Biochemist: The target is a bacterial BolA-like protein, possibly just one domain of it: MSLYSEIIDSLNKSIDPENIFLENESAMHNVPPDSETHFKLVIVADDFIGMSKLNRHKVIYKTLSEIMKKIHALSIQAFTKDEYKSNPIILNSPDCSKKHP

The starting design is a 72-residue minibinder: SARERRVKMYVRRARRILRAMERYIEAGDADRLLAKYMELMNLKNLFLRDFPKNPYAQQVLREAEEVEKKLP

Computed backbone of the complex, before any changes:
């Protein structure tokens, strides 16, 4: 099972998120091809209501504690549903939108 | 050695992060604290993975635990 799949499975078991957006950013770093070393996570869950952003990160790190030992970096943005509606997150892919007329 | 220089560099970086975290805890600067907390977590993984038995790494991991107890 890939680390990508392990992250998704672990988050779904522990947090019950509305949405997970997970990107393998390893190719942006000097690592071998097909590496799974750098991830960007955006997670939306109402389990975060009443939690500071720091506490949301603590919960995520605890949930992913074994996986964190296998990767180099994880970037996290953790939103409630209402917060996400106010600041929608799309995949960080400006090149996909650069087919200019 | 190159290995010893590398671990000492990461230990210095970690201690700098910990001092910044303590300042941001005292100041109530939640945004800067969050950013430093993420940097700390990534460095802790590096120590556990690449330097698991190194005494300098083990010491700074204990220092990190003490600062983490102060987190709001």
């Amino acid at each position: 099972m890939s680390l990508y799949s392990e992250i998704i499975d672990s988050l779904n078991k522990s947090i019950d998120p509305e949405n997970i957006f997970l990107e393998n950013e390893s190719a942006m770093h000097n690592v071998p091809p097909d590496s799974e070393t750098h991830f960007k996570l955006v997670i939306v869950a109402d389990d975060f209501i009443g939690m500071s952003k720091l506490n949301r990160h603590k919960v995520i790190y605890k949930t992913l504690s074994e996986i964190m030992k296998k990767i180099h970096a994880l970037s996290i943005q953790a939103f409630t549903k209402d917060e996400y509606k106010s600041n929608p997150i799309i995949l960080n892919s400006p090149d996909c939108s650069k087919k200019h007329p | 050695s190159a290995r010893e220089r590398r671990v000492k560099m990461y230990v210095r970086r970690a201690r700098r992060i910990l001092r910044a975290m303590e300042r941001y805890i005292e100041a109530g600067d939640a945004d800067r604290l969050l950013a430093k907390y993420m940097e700390l977590m990534n460095l802790k993984n590096l120590f556990l993975r690449d330097f698991p038995k190194n005494p300098y790494a083990q010491q700074v991991l204990r220092e990190a635990e003490e600062v983490e107890k102060k987190l709001p």

What is the site like?

Structural biologist: It spans helical target residues K53, L54, H57, K58, Y61, M68 and K69, a loop at I71 and H72, and a strand from A73 to I76. The binder meets it with helix 2 and its last two residues. All structures and mutation effects here come from computational prediction, with nothing measured.

Biochemist: I only have budget for mutants that improve binding. Does R49→S + L71→W qualify?

Structural biologist: It doesn't; predicted binding goes down. Binder R49 normally hydrogen-bonds to the backbone of target I71 and rests on H72, while binder L71 lies against target L54 and K58. Serine may be too short or tryptophan too bulky, but the mutant has no reliable placement.

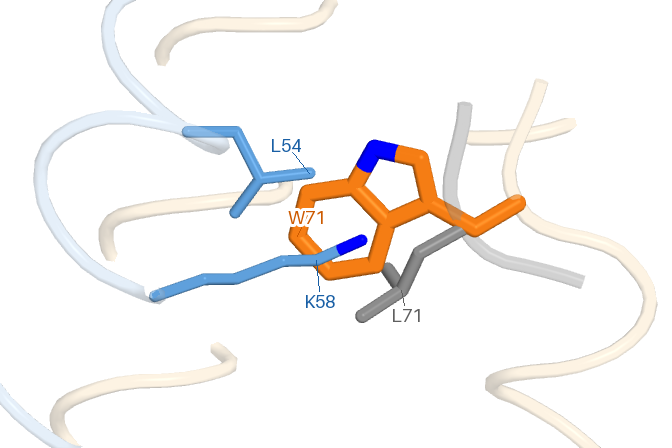
L71→W overlaid on the earlier pose near target L54 and K58, with the old side chain gray, the new one orange and target residues blue. In every panel, a dashed line is a polar contact in that particular model; a bond that most other predictions lack is treated as absent in the text.

Biochemist: What's the effect of R49→Y + L71→D?

Structural biologist: Negative, as modelled. The same two contact points change, and the pose is again uncertain. Aspartate would put a charge beside the target's nonpolar L54, though either mutation could be responsible.

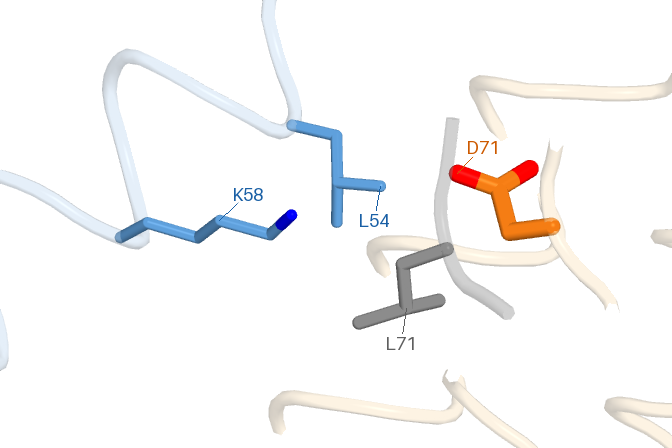
L71→D overlaid on the earlier pose, with target L54 and K58.

Biochemist: Is the effect of L34→V + R49→K on affinity positive, negative or null?

Structural biologist: Strongly negative in the prediction. Binder L34 nestles against target K53, L54 and H57. Both mutations look conservative, yet no dependable pose emerges. Lysine keeps arginine's charge, but perhaps cannot reproduce its hydrogen-bonding geometry.

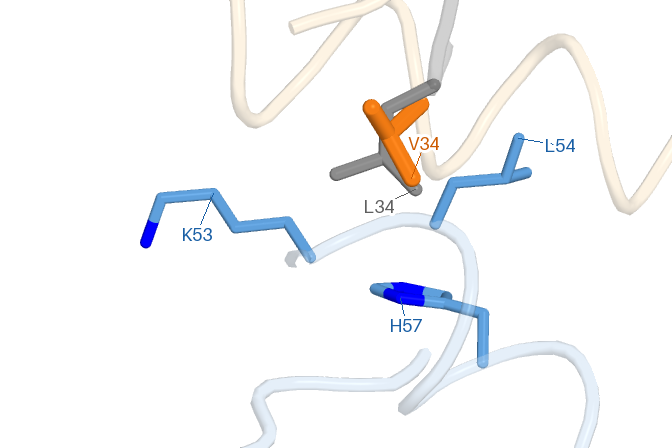
L34→V beside target K53, L54 and H57.

Biochemist: Give me a verdict on Y37→D + R49→E: tighter, looser or the same?

Structural biologist: Predicted to be far looser. Binder Y37 spans target L54, H57, K58 and Y61, a surface that aspartate probably cannot cover. The charge at 49 also reverses, and the new contacts are uncertain.

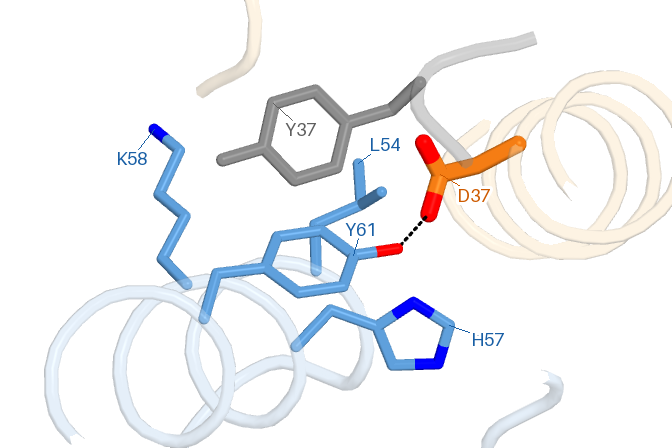
Y37→D beside target L54, H57, K58 and Y61.

Biochemist: Hypothetically, would Y37→E + R49→L leave this binder worse at holding the target, or better?

Structural biologist: Much worse, by the prediction, with no trustworthy pose. Glutamate is longer than aspartate but still lacks the ring's broad face, and leucine's side chain cannot hydrogen-bond to target I71.

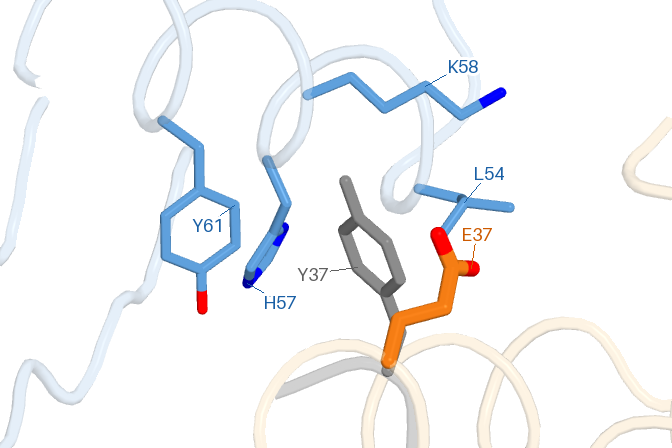
Y37→E overlaid on the earlier pose, with target L54, H57, K58 and Y61.

Biochemist: Does L34→V + N45→A earn a place in my budget?

Structural biologist: It does; predicted binding goes up, and it becomes the template, the design that later mutations build on. Valine keeps leucine's three partners. Binder N45 hydrogen-bonds to the backbone of target M68; alanine gives that up but still touches M68.

Elsewhere, binder D31 gains a salt bridge to target K53, and binder M38 and R49 reach target I76 and K70, respectively. Since valine is acceptable here, R49→K looks the likelier cause of the earlier drop.

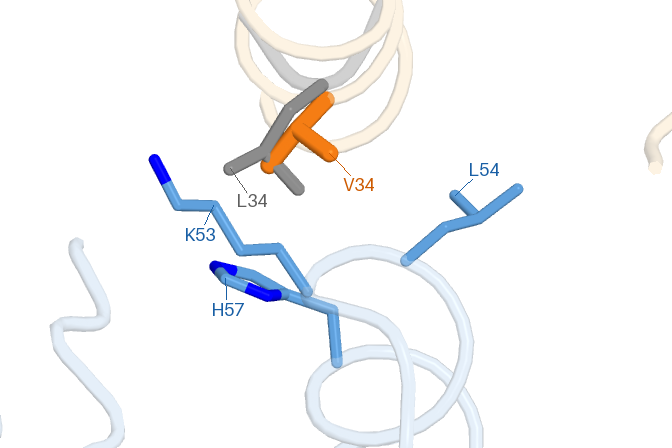
L34→V with target K53, L54 and H57.

Biochemist: A verdict on Y10→D + V34→L?

Structural biologist: Positive, as computed, so this is the new template. Position 10, in binder helix 1, has no lasting target contact before or after. The restored leucine meets the same residues as valine, while the D31 salt bridge and R49's contact with target K70 disappear. The contacts don't explain the gain.

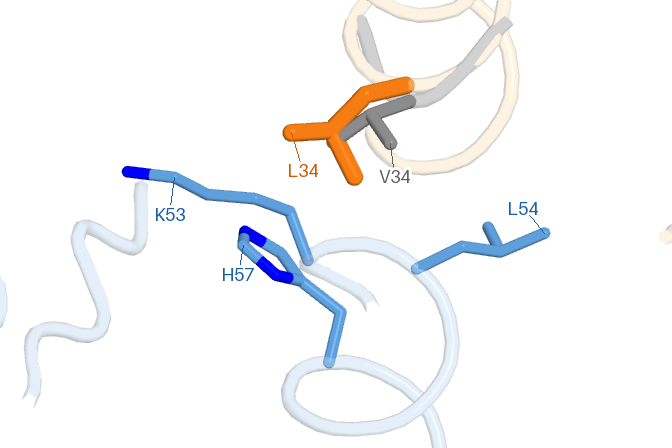
V34→L with target K53, L54 and H57.

Biochemist: Is N42→Y + R49→L positive, negative or null?

Structural biologist: Strongly negative for predicted affinity. In the template, binder N42 and R49 hydrogen-bond to the target backbone at L74 and I71. Tyrosine still touches target A73, and leucine touches I71 and H72, but both bonds vanish. Binder A45 also shifts from target M68 to H72. The lost bonds plausibly matter, though I can't separate their effects.

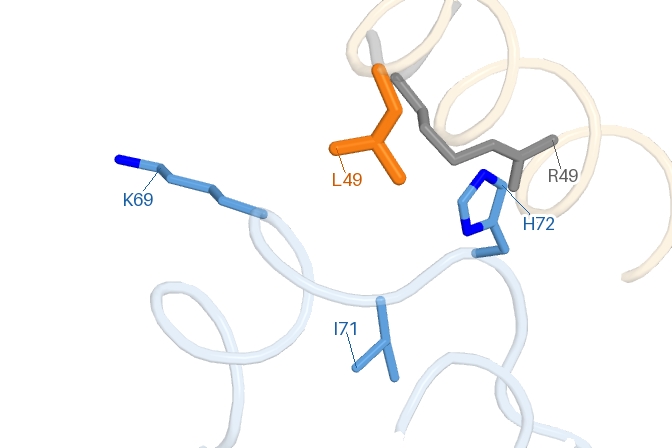
R49→L near target K69, I71 and H72, with the old binder overlaid on the new pose.

Biochemist: Your verdict on L34→K + M38→R?

Structural biologist: Far looser, as modelled, and without a credible pose. Binder L34 sits by target K53, L54 and H57, and binder M38 by target H57 and I76. Two positive charges probably suit this lysine-flanked patch poorly.

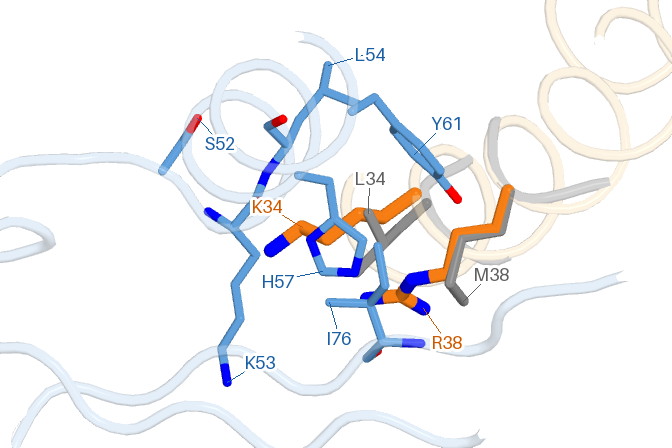
L34→K + M38→R overlaid on the earlier pose, with target S52, K53, L54, H57, Y61 and I76.

Biochemist: Would L34→M alone be better or worse?

Structural biologist: Much worse in predicted binding. Methionine is hydrophobic too, but the mutant cannot be placed reliably. Leucine and valine both fit against target K53, L54 and H57, which suggests a preference for compact, branched side chains.

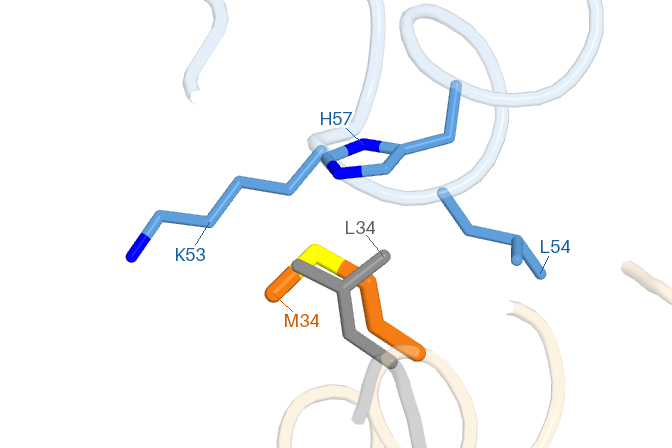
L34→M beside target K53, L54 and H57.

Biochemist: Does M38→Q + M41→Y qualify for the budget?

Structural biologist: It doesn't; expected binding falls steeply. Glutamine trades packing against target H57 and I76 for contact with S75 and a hydrogen bond to the I76 backbone. Tyrosine keeps methionine's contact with target Y61 and adds M68. The additions may not repay the loss of flexible, nonpolar packing.

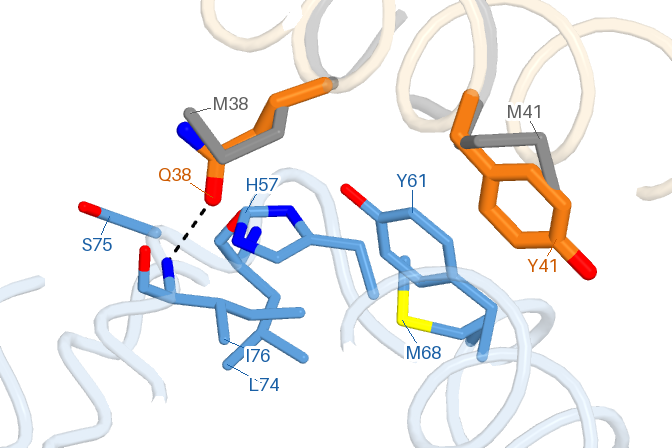
M38→Q + M41→Y with target H57, Y61, M68, L74, S75 and I76.

Biochemist: What's the effect of A45→G?

Structural biologist: Positive, by the prediction, and it becomes the template. Alanine rests on target M68, whereas glycine only grazes M68 and K69, and binder M38 gains contact with target S75. Less bulk may let the helix settle against the strand, despite glycine's usual cost to helix stability.

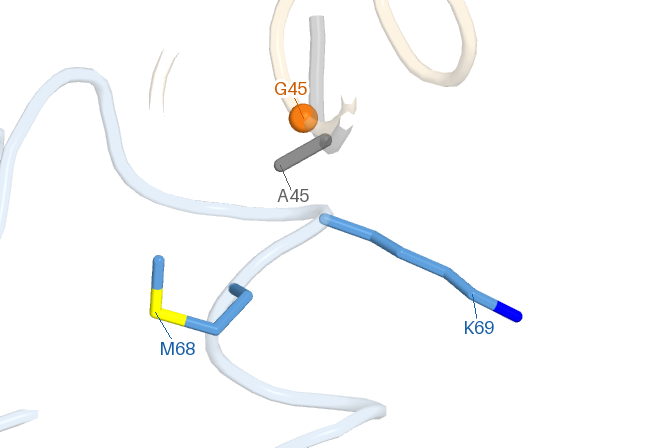
A45→G beside target M68 and K69.

Biochemist: Positive, negative or null for R49→V?

Structural biologist: Strongly negative for computed affinity. Valine touches target K70 and H72 but loses the bond to I71, and binder M38 leaves target S75. This single mutation shows that position 49 matters by itself, perhaps through its reach.

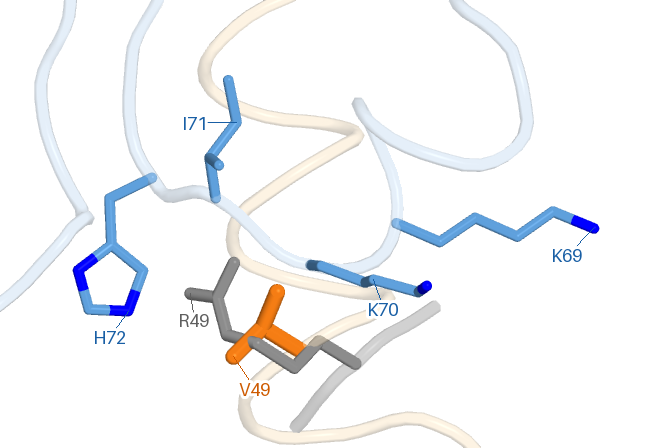
R49→V with target K69, K70, I71 and H72.

Biochemist: Is N42→V tighter, looser or the same?

Structural biologist: Predicted to be much looser. Asparagine lies on target A73 and bonds to the L74 backbone; valine merely brushes H72. Binder M38 loses target S75, and binder P72 loses a backbone hydrogen bond to target K58. The strand's backbone seems to need a polar partner.

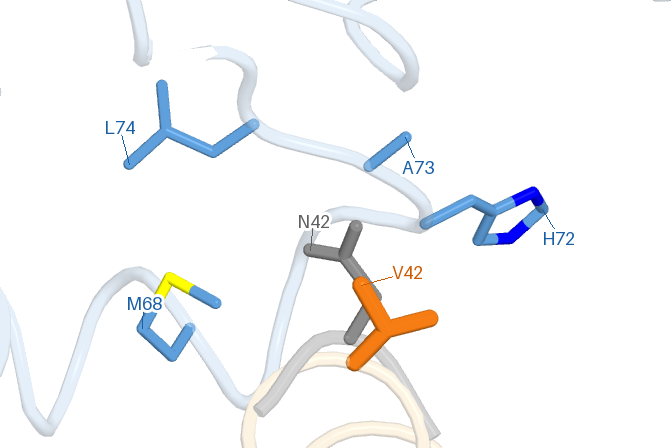
N42→V with target M68, H72, A73 and L74.

Biochemist: Would the binder grip its target better with N42→S, or worse?

Structural biologist: Worse, as modelled, though less so than with valine. Serine only skims target M68, H72, A73 and L74, while binder M38 gains target Y61. Serine is polar but probably too short to make asparagine's hydrogen bond.

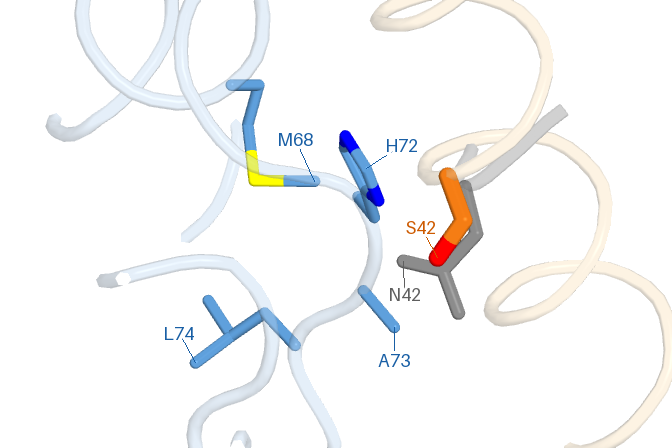
N42→S with target M68, H72, A73 and L74.

Biochemist: Is L48→A + R49→M worth my budget?

Structural biologist: It isn't; predicted binding is about flat, so the template stays. Alanine keeps leucine's contact with target K69. Methionine loses the hydrogen bond but lies along target K70, I71 and H72. Binder L46 gains target H72, while binder M38 loses target S75. A long, flexible chain may compensate through packing, at least alongside L48→A.

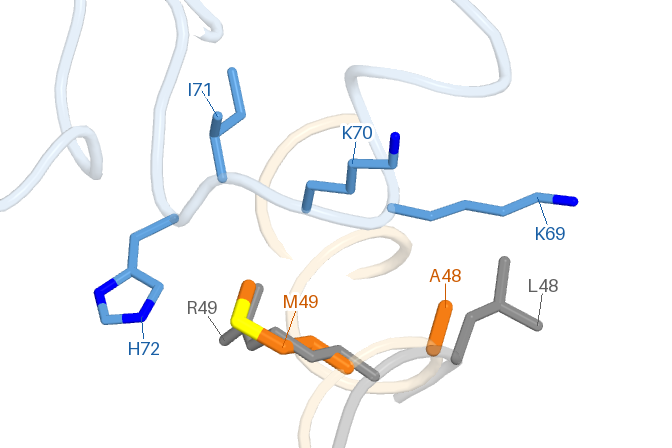
L48→A + R49→M with target K69, K70, I71 and H72.

Biochemist: And R49→Y?

Structural biologist: Negative, and strongly so in the prediction. Tyrosine touches target K69 instead of I71 and H72, and binder M38 loses target S75. A rigid ring apparently cannot follow the loop as arginine does.

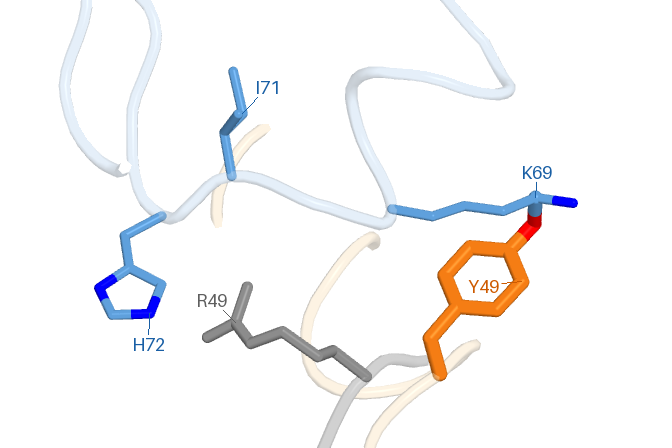
R49→Y with target K69, I71 and H72.

Biochemist: Which design comes out best?

Structural biologist: The one carrying Y10→D + N45→G relative to the start. Its predicted binding is far better, and its interface is modelled with confidence: SARERRVKMDVRRARRILRAMERYIEAGDADRLLAKYMELMNLKGLFLRDFPKNPYAQQVLREAEEVEKKLP

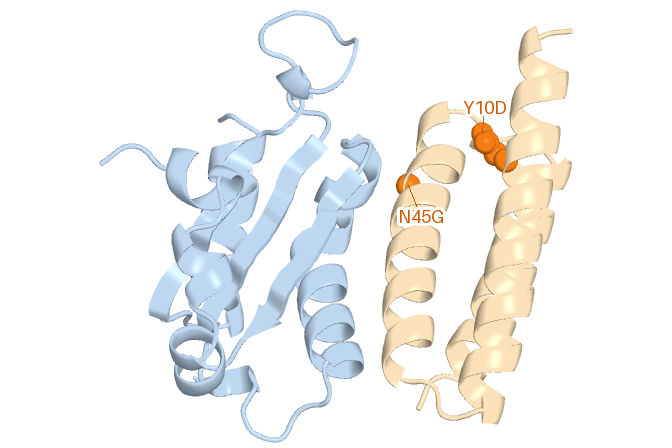
The final complex, with the target pale blue, the binder pale orange and side chains that differ from the start as orange spheres.

Biochemist: So what does this target want from a binder?

Structural biologist: The predictions favor nonpolar packing over the target's K53 to Y61 face, using a branched L34, an aromatic Y37, methionines at 38 and 41, and L71. Of these binder positions, only 34 is tested alone. They also favor asparagine at 42 to bond with the target's L74 backbone, minimal bulk at 45 beside target M68, and a long, flexible residue at 49 along the target's loop: arginine, or methionine when paired with A48.

They weigh against charges at the packing positions, methionine at 34, valine or serine at 42, and short or aromatic side chains at 49.